Client: A methionine sits in a loop near the start of my target, a BrnT family toxin from Pseudomonadota, and my nanobody gathers several side chains around it.

The target sequence is: MDNYLYNHSMRSTFTLTWDEAKRQKTINDRGIDFSDAAIVFAGPTFEFEDVRQHYGECRLICFGLLAGRMVAIGYVQRGEKRHIFSMRKANEREITRYQEQLG

The starting nanobody, numbered sequentially rather than by an antibody scheme, is: QVQLVETGGGLVQAGGSLRLSCAASGRTFSRYAIAWFRQAPGTEREFVALIFGAGLAYYADSVKGRFVISRDNDKNMAYLQMNSLKSEDTAIYYCGAARGFSTNVDRAPKYVDYWGQGTQVTVSS

Predicted complex (target, then binder):
């Protein structure tokens, strides 16, 4: 590793929000709790804006790590609130593509 | 294909302000995150600030509260308002365009798709 400066401040202060029914469904279907997004956001991530449609707001896809496993989080930043609308395991193609950025 | 040109650099007294501009060519500007990096002699490029197409922004700790990044997608412009400047802000400032951004800032310059040529900012005491 060379002489790069570390900058941990890219993590902004925010609170998490979600649709509670969707959180419960995701727990039941995938074993993943939206509340664990806080752990993922506290670690190394790769984020990009989802531009596949015009959503009327900035939708982001965040790849990061939860318990050593790569996950993908869909969220919208609304002021100091980060609204989670999706959280899932990364598939093999995504792991291959993004693992270098995370580690 | 995106070309980026920075303007607005110069000499300024400590405590002063400067506004940098990043002009982009290309049809897909709003699909790119725009980031500012800086480099002082003998150092690596350092992340300063980033703004996604829809306007969500992130800042390095060293500039948070003093710098404001913004963009105007209709004009293909991004801006860095730099206030309360310090001598340690002296550097060449580069704008870059990227599809995504790593929060591991050691890797962030590697994933910038297009770089501008840079503009010198010199803060005198």
């Amino acid at each position: 590793m060379d002489n790069y400066l570390y900058n941990h401040s890219m993590r902004s202060t925010f609170t998490l929000t979600w649709d509670e029914a969707k959180r419960q469904k995701t727990i039941n279907d995938r074993g993943i709790d939206f509340s664990d997004a806080a752990i993922v956001f506290a670690g190394p991530t790769f984020e990009f804006e989802d531009v596949r449609q015009h959503y009327g707001e900035c939708r982001l896809i965040c790849f990061g790590l939860l318990a050593g496993r790569m996950v993908a989080i869909g969220y919208v930043q609304r002021g100091e609130k980060r609204h989670i609308f999706s959280m899932r395991k990364a598939n093999e193609r995504e792991i291959t593509r993004y693992q270098e950025q995370l580690g | 294909q995106v070309q980026l040109v920075e303007t607005g650099g110069g000499l300024v007294q400590a405590g002063g302000s400067l506004r940098l501009s990043c002009a982009a060519s290309g049809r897909t500007f709003s699909r790119y995150a725009i980031a500012w990096f800086r480099q002082a002699p003998g150092t690596e490029r350092e992340f300063v600030a980033l703004i996604f197409g829809a306007g969500l922004a992130y800042y390095a700790d060293s500039v948070k509260g003093r710098f404001v990044i913004s963009r105007d997608n209709d004009k293909n412009m991004a801006y860095l308002q730099m206030n309360s400047l310090k001598s340690e802000d002296t550097a060449i400032y580069y704008c870059g365009a990227a599809r995504g951004f790593s929060t591991n800032v050691d890797r962030a310059p590697k994933y910038v798709d297009y770089w501008g040529q840079g503009t010198q900012v010199t803060v005198s005491s």

Consultant: That is the target's M10, contacted by the binder's F47, Y58, F101, T103 and V105. Nearby, the binder's CDR2 and CDR3 hydrogen-bond to the target strand around E47. All structures and outcomes here are model predictions, plausible but unconfirmed by experiment.

Client: The first step makes Y59L in CDR2 and K110A in CDR3. The tyrosine grazes target S9 and M10, and the lysine grazes target E100. What happens?

Consultant: Computed binding is about unchanged, so the starting design stays. Leucine brushes the same residues and alanine makes no lasting contact. Both positions seem peripheral.

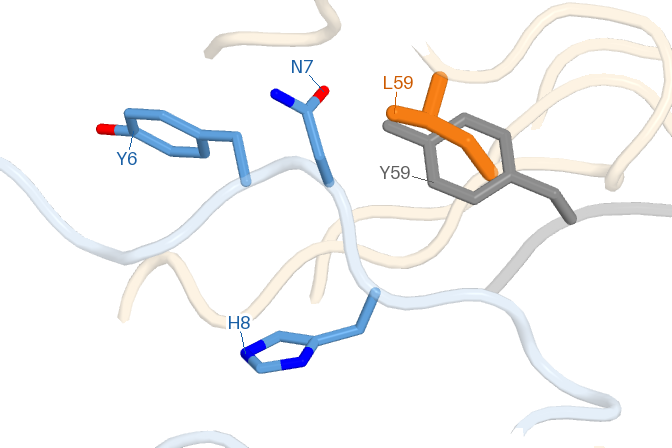
Y59L near target Y6, N7 and H8, with the old side chain gray, the new one orange and target residues blue. Each close-up shows one of several predicted models, with close polar atoms joined by dashes; the text goes by what most predictions agree on, which may be fewer bonds.

Client: What about Y58D, G100V and R107V? Y58 lies against target M10 and hydrogen-bonds to Y75 and R82. G100 skims the target's F46 to F48, and R107 forms a salt bridge with its E100.

Consultant: Predicted affinity falls sharply, and no reliable pose emerges. Removing an aromatic ring and a charge pair together could be costly, but the three substitutions cannot be separated.

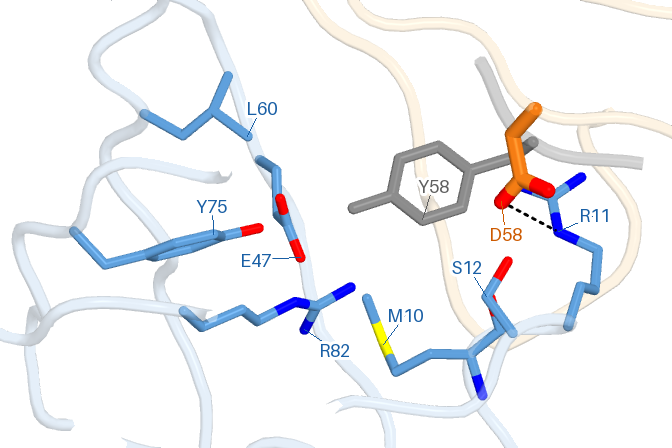
Y58D with target M10, Y75 and R82.

Client: Next come F52T and Y111N. F52 rests on target E47, F48 and L60, and Y111 on target Q101.

Consultant: This scores level with the starting design, which we keep. Threonine only grazes target E49, while asparagine meets F46. The binder's F101 leaves target M10 for E47 and L60, perhaps making up for the lost ring.

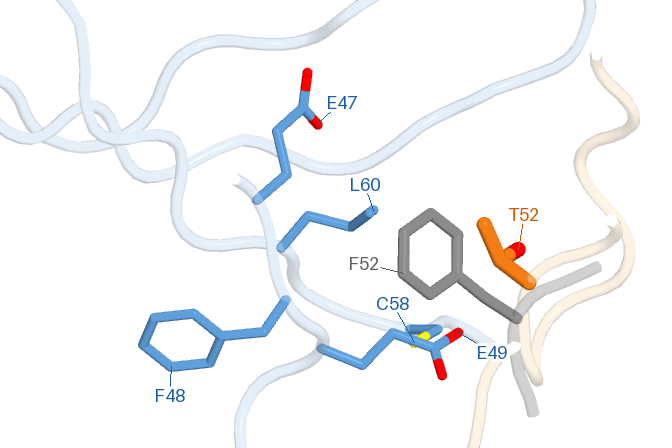
F52T with target E47, F48, E49 and L60.

Client: And F101K with D106Y, both in CDR3? F101 contacts target M10 and pairs its backbone with E47, while D106 has no steady partner.

Consultant: Computed binding goes down a long way, leaving the binder's placement uncertain. A charged lysine may be a poor replacement for a ring beside methionine, though D106Y could contribute.

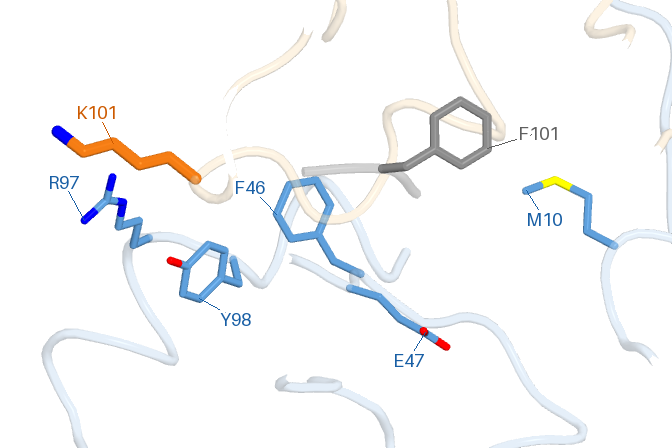
F101K laid onto the earlier pose, with target M10, F46 and E47.

Client: Suppose we combine R31W, R99P and G100I. R31, in CDR1, leans on target V51; the other two lightly touch the target strand around F48.

Consultant: The variant scores far below the starting design and has no trustworthy pose. Proline and a branched residue side by side might restrict the CDR3 backbone, but the tryptophan cannot be cleared.

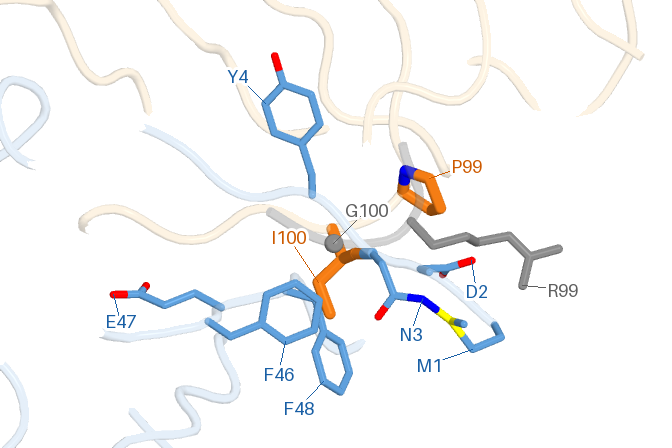
G100I and R99P with target F46, E47 and F48.

Client: How do F52L, A54P and G100R fare? F52 covers target E47, F48 and L60, and G100 skims that strand. A54 contacts target C58 and makes a backbone hydrogen bond to E49.

Consultant: Predicted affinity falls. In a shifted pose, leucine keeps only target L60, proline meets E49 and C58, and arginine lies on F48. The binder's G53 and position 54 both lose their bonds to E49. Proline has no backbone NH to donate, which may explain part of this.

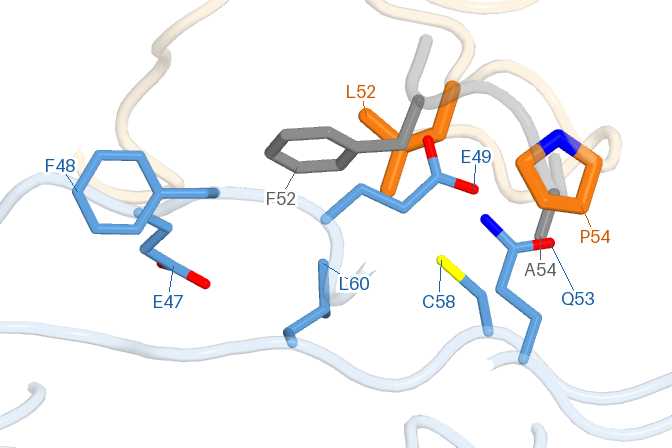
F52L and A54P with target E49, C58 and L60.

Client: Now F52I and V105Y, replacing that same phenylalanine and a CDR3 valine that sits against target M10?

Consultant: Computed binding goes up, making this the best design so far. The pose moves, with isoleucine against target E49 and tyrosine against P44. The binder's F101 trades target M10 for E47 and F48, and its S102 bonds to T45. A smaller residue at 52 may let F101 settle on the strand, though neither substitution is isolated.

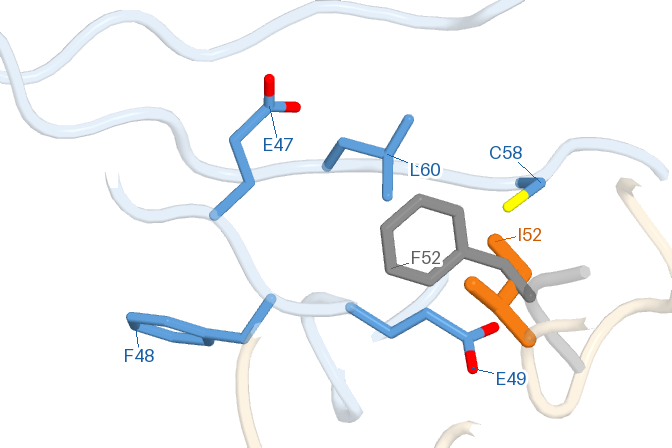
F52I with target E47, F48, E49 and L60.

Client: From there, what do T103G and Y105F do? T103 now hydrogen-bonds to target E47 and R82, and Y105 rests on P44.

Consultant: Predicted affinity holds roughly steady, so neither is kept. The pose shifts again, glycine bonds through its backbone to target T45, and phenylalanine finds no stable partner. That new bond may offset the lost contacts.

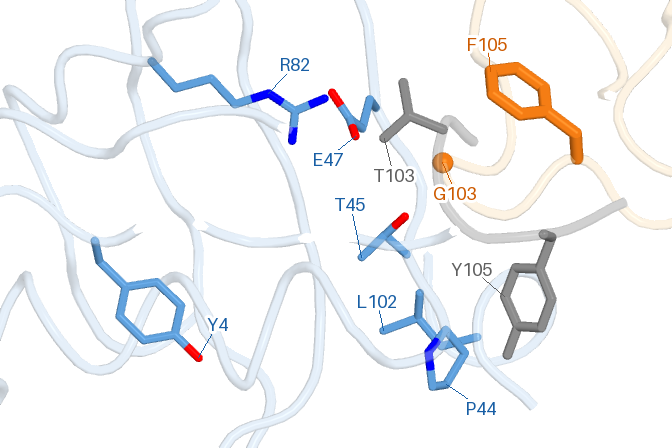
T103G and Y105F with target P44, T45, E47 and R82.

Client: Take F101V, N104F and D106L. F101 pairs backbones with target E47 and lies on E47, F48 and L60. N104 touches target F41, and D106 has no regular contact.

Consultant: That scores far below the best design so far, without a dependable pose. Valine may be too short to cover what the ring covers, and the loop also loses two polar residues.

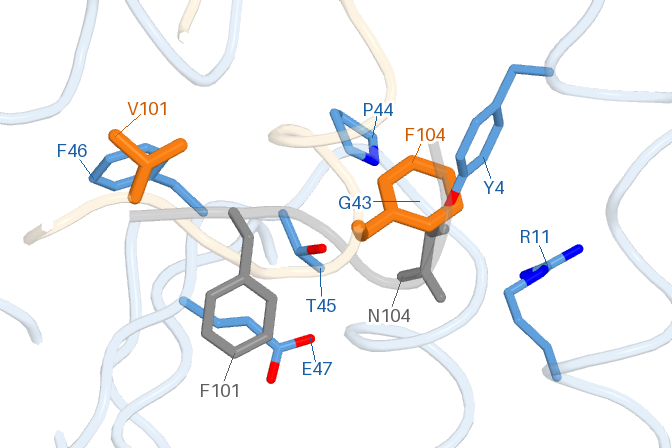
N104F and F101V laid onto the earlier pose, with target P44, T45, F46 and E47.

Client: What of G53Y, A54K and F101L? The first two bond to target E49 through their backbones, A54 also touches C58, and F101 sits on the strand as before.

Consultant: There is a steep fall in predicted affinity, and the model cannot place the binder with confidence. Bulky side chains could disturb the small CDR2 turn, or leucine may not replace a flat ring.

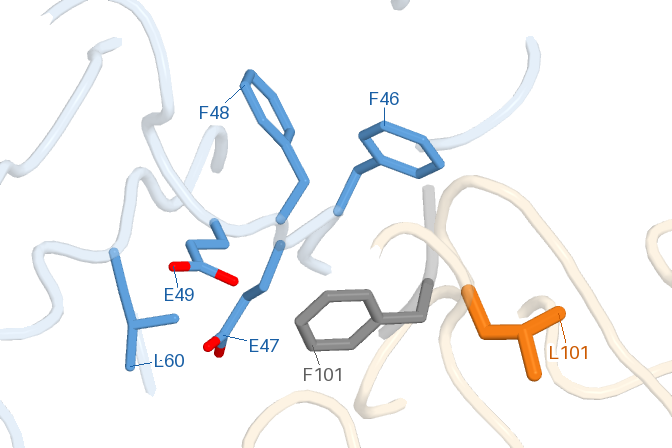
F101L with target E47, F48 and L60.

Client: Then T103N and Y105L, giving up threonine's bonds to target E47 and R82 and tyrosine's contact with P44?

Consultant: This scores above the best design so far and takes its place. With the pose readjusted, asparagine lies on target P44 and T45, hydrogen-bonds to the backbones of G43 and T45, and makes further bonds with T45. Leucine reaches target S9. An amide can both donate and accept hydrogen bonds, which probably suits this exposed backbone, though the gain belongs to the pair.

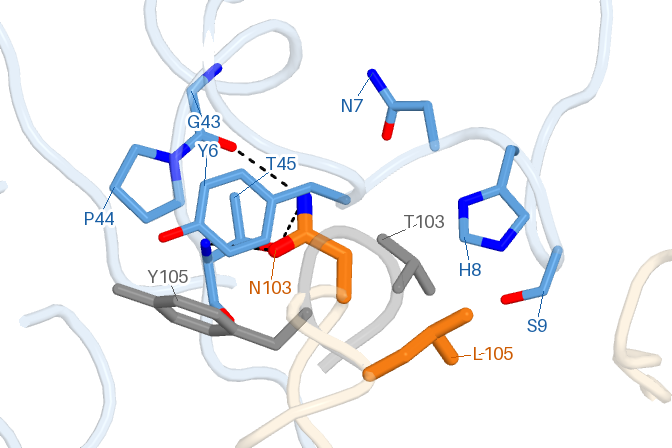
T103N and Y105L with target S9, G43, P44 and T45, the old binder laid onto the new pose.

Client: How about L105V, A108V and P109A? L105 touches target S9, and the other two have no persistent contact.

Consultant: Predicted affinity rises, and all three are carried forward. Valine 105 nestles against target H8, S9 and M10 and pairs its backbone with H8. V108 just brushes M10, and A109 stays clear. The starting design has valine at 105 without that pairing, so the surrounding loop probably matters too.

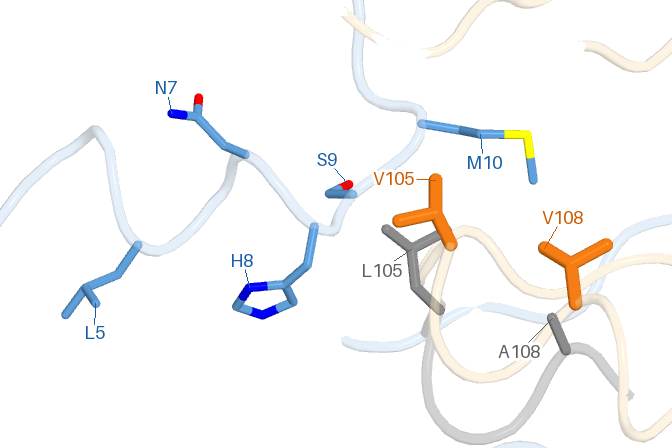
L105V and A108V with target H8, S9 and M10.

Client: And G100D with N103G? G100 still skims target F46 to F48. N103 has its network around target G43 to T45, plus a backbone pairing with M10.

Consultant: Computed binding goes down heavily, and no convincing pose remains. Losing the amide may hurt, as may putting an acid near target E47. Glycine at 103 is tolerated in an earlier step, so I would not blame it alone.

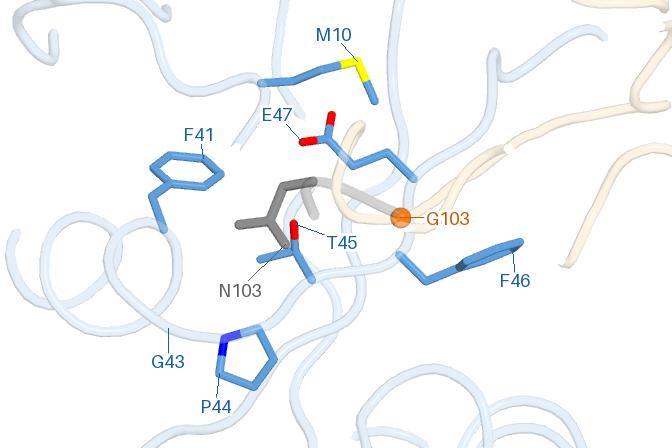
N103G laid onto the earlier pose, with target M10, G43, P44 and T45.

Client: Consider I52V and Y111Q. I52 now contacts target E49, C58 and L60, while Y111 lies on F46 and Q101.

Consultant: Up goes computed binding, giving a new best design so far. Valine keeps target L60. Glutamine stays on F46 and hydrogen-bonds to Q101, including its backbone. The binder's Y58 gains a bond to target R82 and its N104 one to G103, although its K110 loses a salt bridge with E100. Glutamine's reach and polar tip plausibly help, but valine may share the credit.

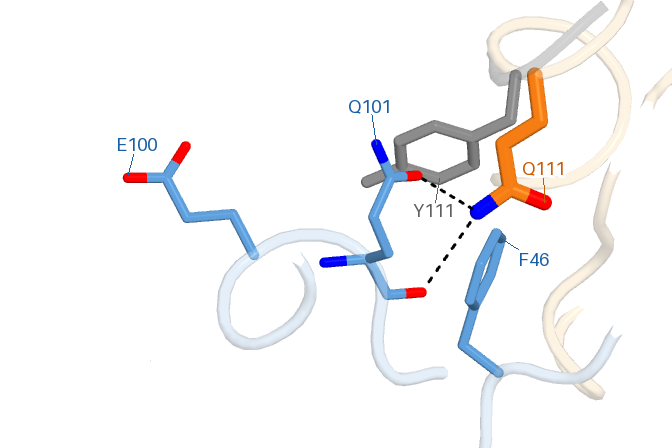
Y111Q with target F46, E100 and Q101.

Client: What follows from Y58E and Q111H? Y58 rests on target M10 and S12 and bonds to R82; Q111 has those contacts with F46 and Q101.

Consultant: The pair scores below the best design so far. Glutamate keeps target M10 and bonds to S12, but does not engage R82 despite the opposite charge. Histidine touches F46 and Q101 without hydrogen bonds. Lost polar contacts at either site could account for it.

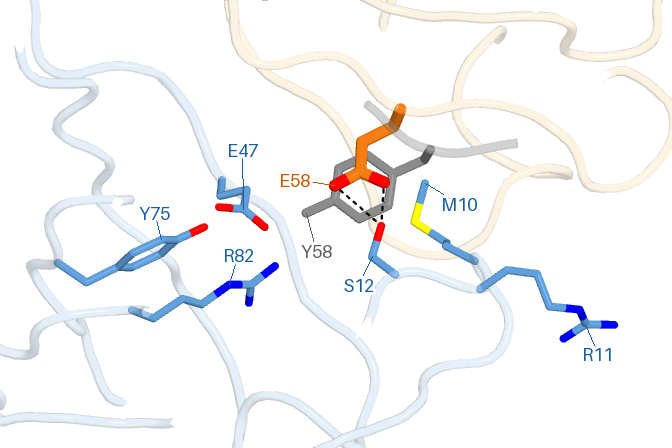
Y58E with target M10, S12 and R82.

Client: And R31V with F101G? R31 leans on target V51, while F101 contacts M10 and E47 and pairs with the E47 backbone.

Consultant: Predicted affinity falls a great deal, with the pose left in doubt. Glycine removes the ring and loosens the backbone, a likely cause, although R31V is not tested separately.

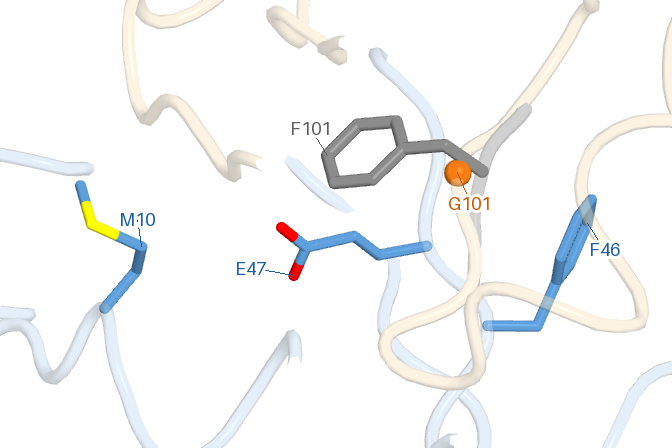
F101G with target M10, F46 and E47.

Client: What about S102W and R107Y? S102 lightly touches target M10, T45, F46 and Q101 to G103. R107 bonds to the backbones of target E100 and L102 and rests on G103.

Consultant: Computed binding goes down, so both are dropped. Tryptophan lies on target T45, F46, Q101 and L102, but tyrosine makes no steady contact. The pose shifts, and the binder's Y58, N103 and N104 each lose a hydrogen bond. The added bulk may displace the loop, while tyrosine cannot mimic arginine's several donors.

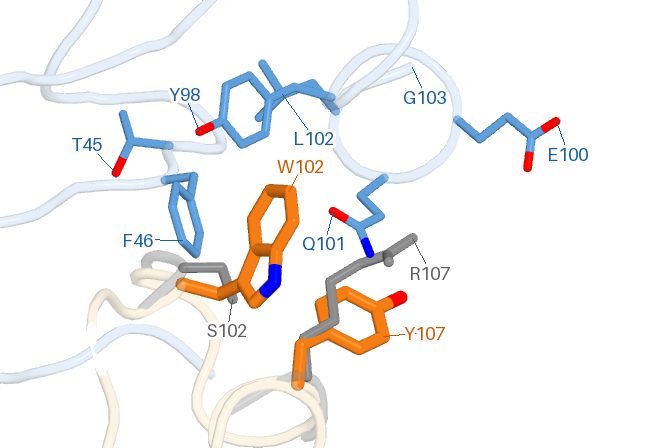
S102W and R107Y with target F46, E100, Q101 and L102.

Client: Which design comes out best overall?

Consultant: The one from the I52V and Y111Q step. It scores far above the start, with a confidently predicted interface, and its net substitutions are F52V, T103N, A108V, P109A and Y111Q.

Its sequence is: QVQLVETGGGLVQAGGSLRLSCAASGRTFSRYAIAWFRQAPGTEREFVALIVGAGLAYYADSVKGRFVISRDNDKNMAYLQMNSLKSEDTAIYYCGAARGFSNNVDRVAKQVDYWGQGTQVTVSS

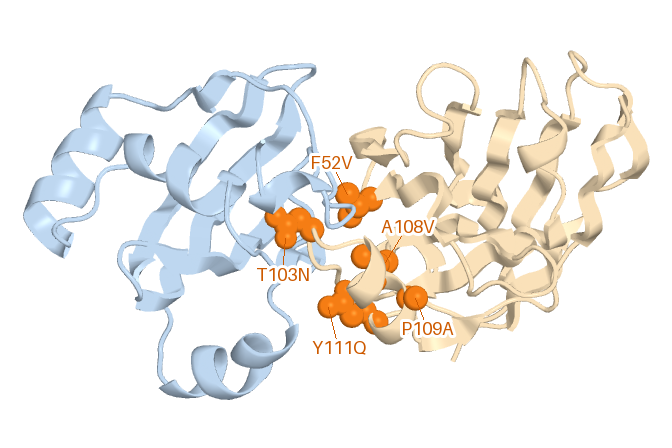
The final complex, with the target pale blue, the binder pale orange and side chains that differ from the start as orange spheres.

Client: So what does this target want from a binder?

Consultant: The predictions favor nonpolar side chains around target M10, supplied by the binder's F47, Y58, F101 and V105, and backbone pairing with target H8, M10, T45 and E47. They favor compact aliphatic residues at binder positions 52 and 56 against target L60. Polar groups complete the interface: asparagine at 103 for target G43 and T45, the Y58 hydroxyl for R82, and arginine at 107 and glutamine at 111 for the target's C-terminal residues.

They disfavor replacing the binder's F101, G100 or R107, putting an acid at 58, or crowding the CDR2 turn. Each warning comes from combined substitutions, so the blame on any single position remains an inference.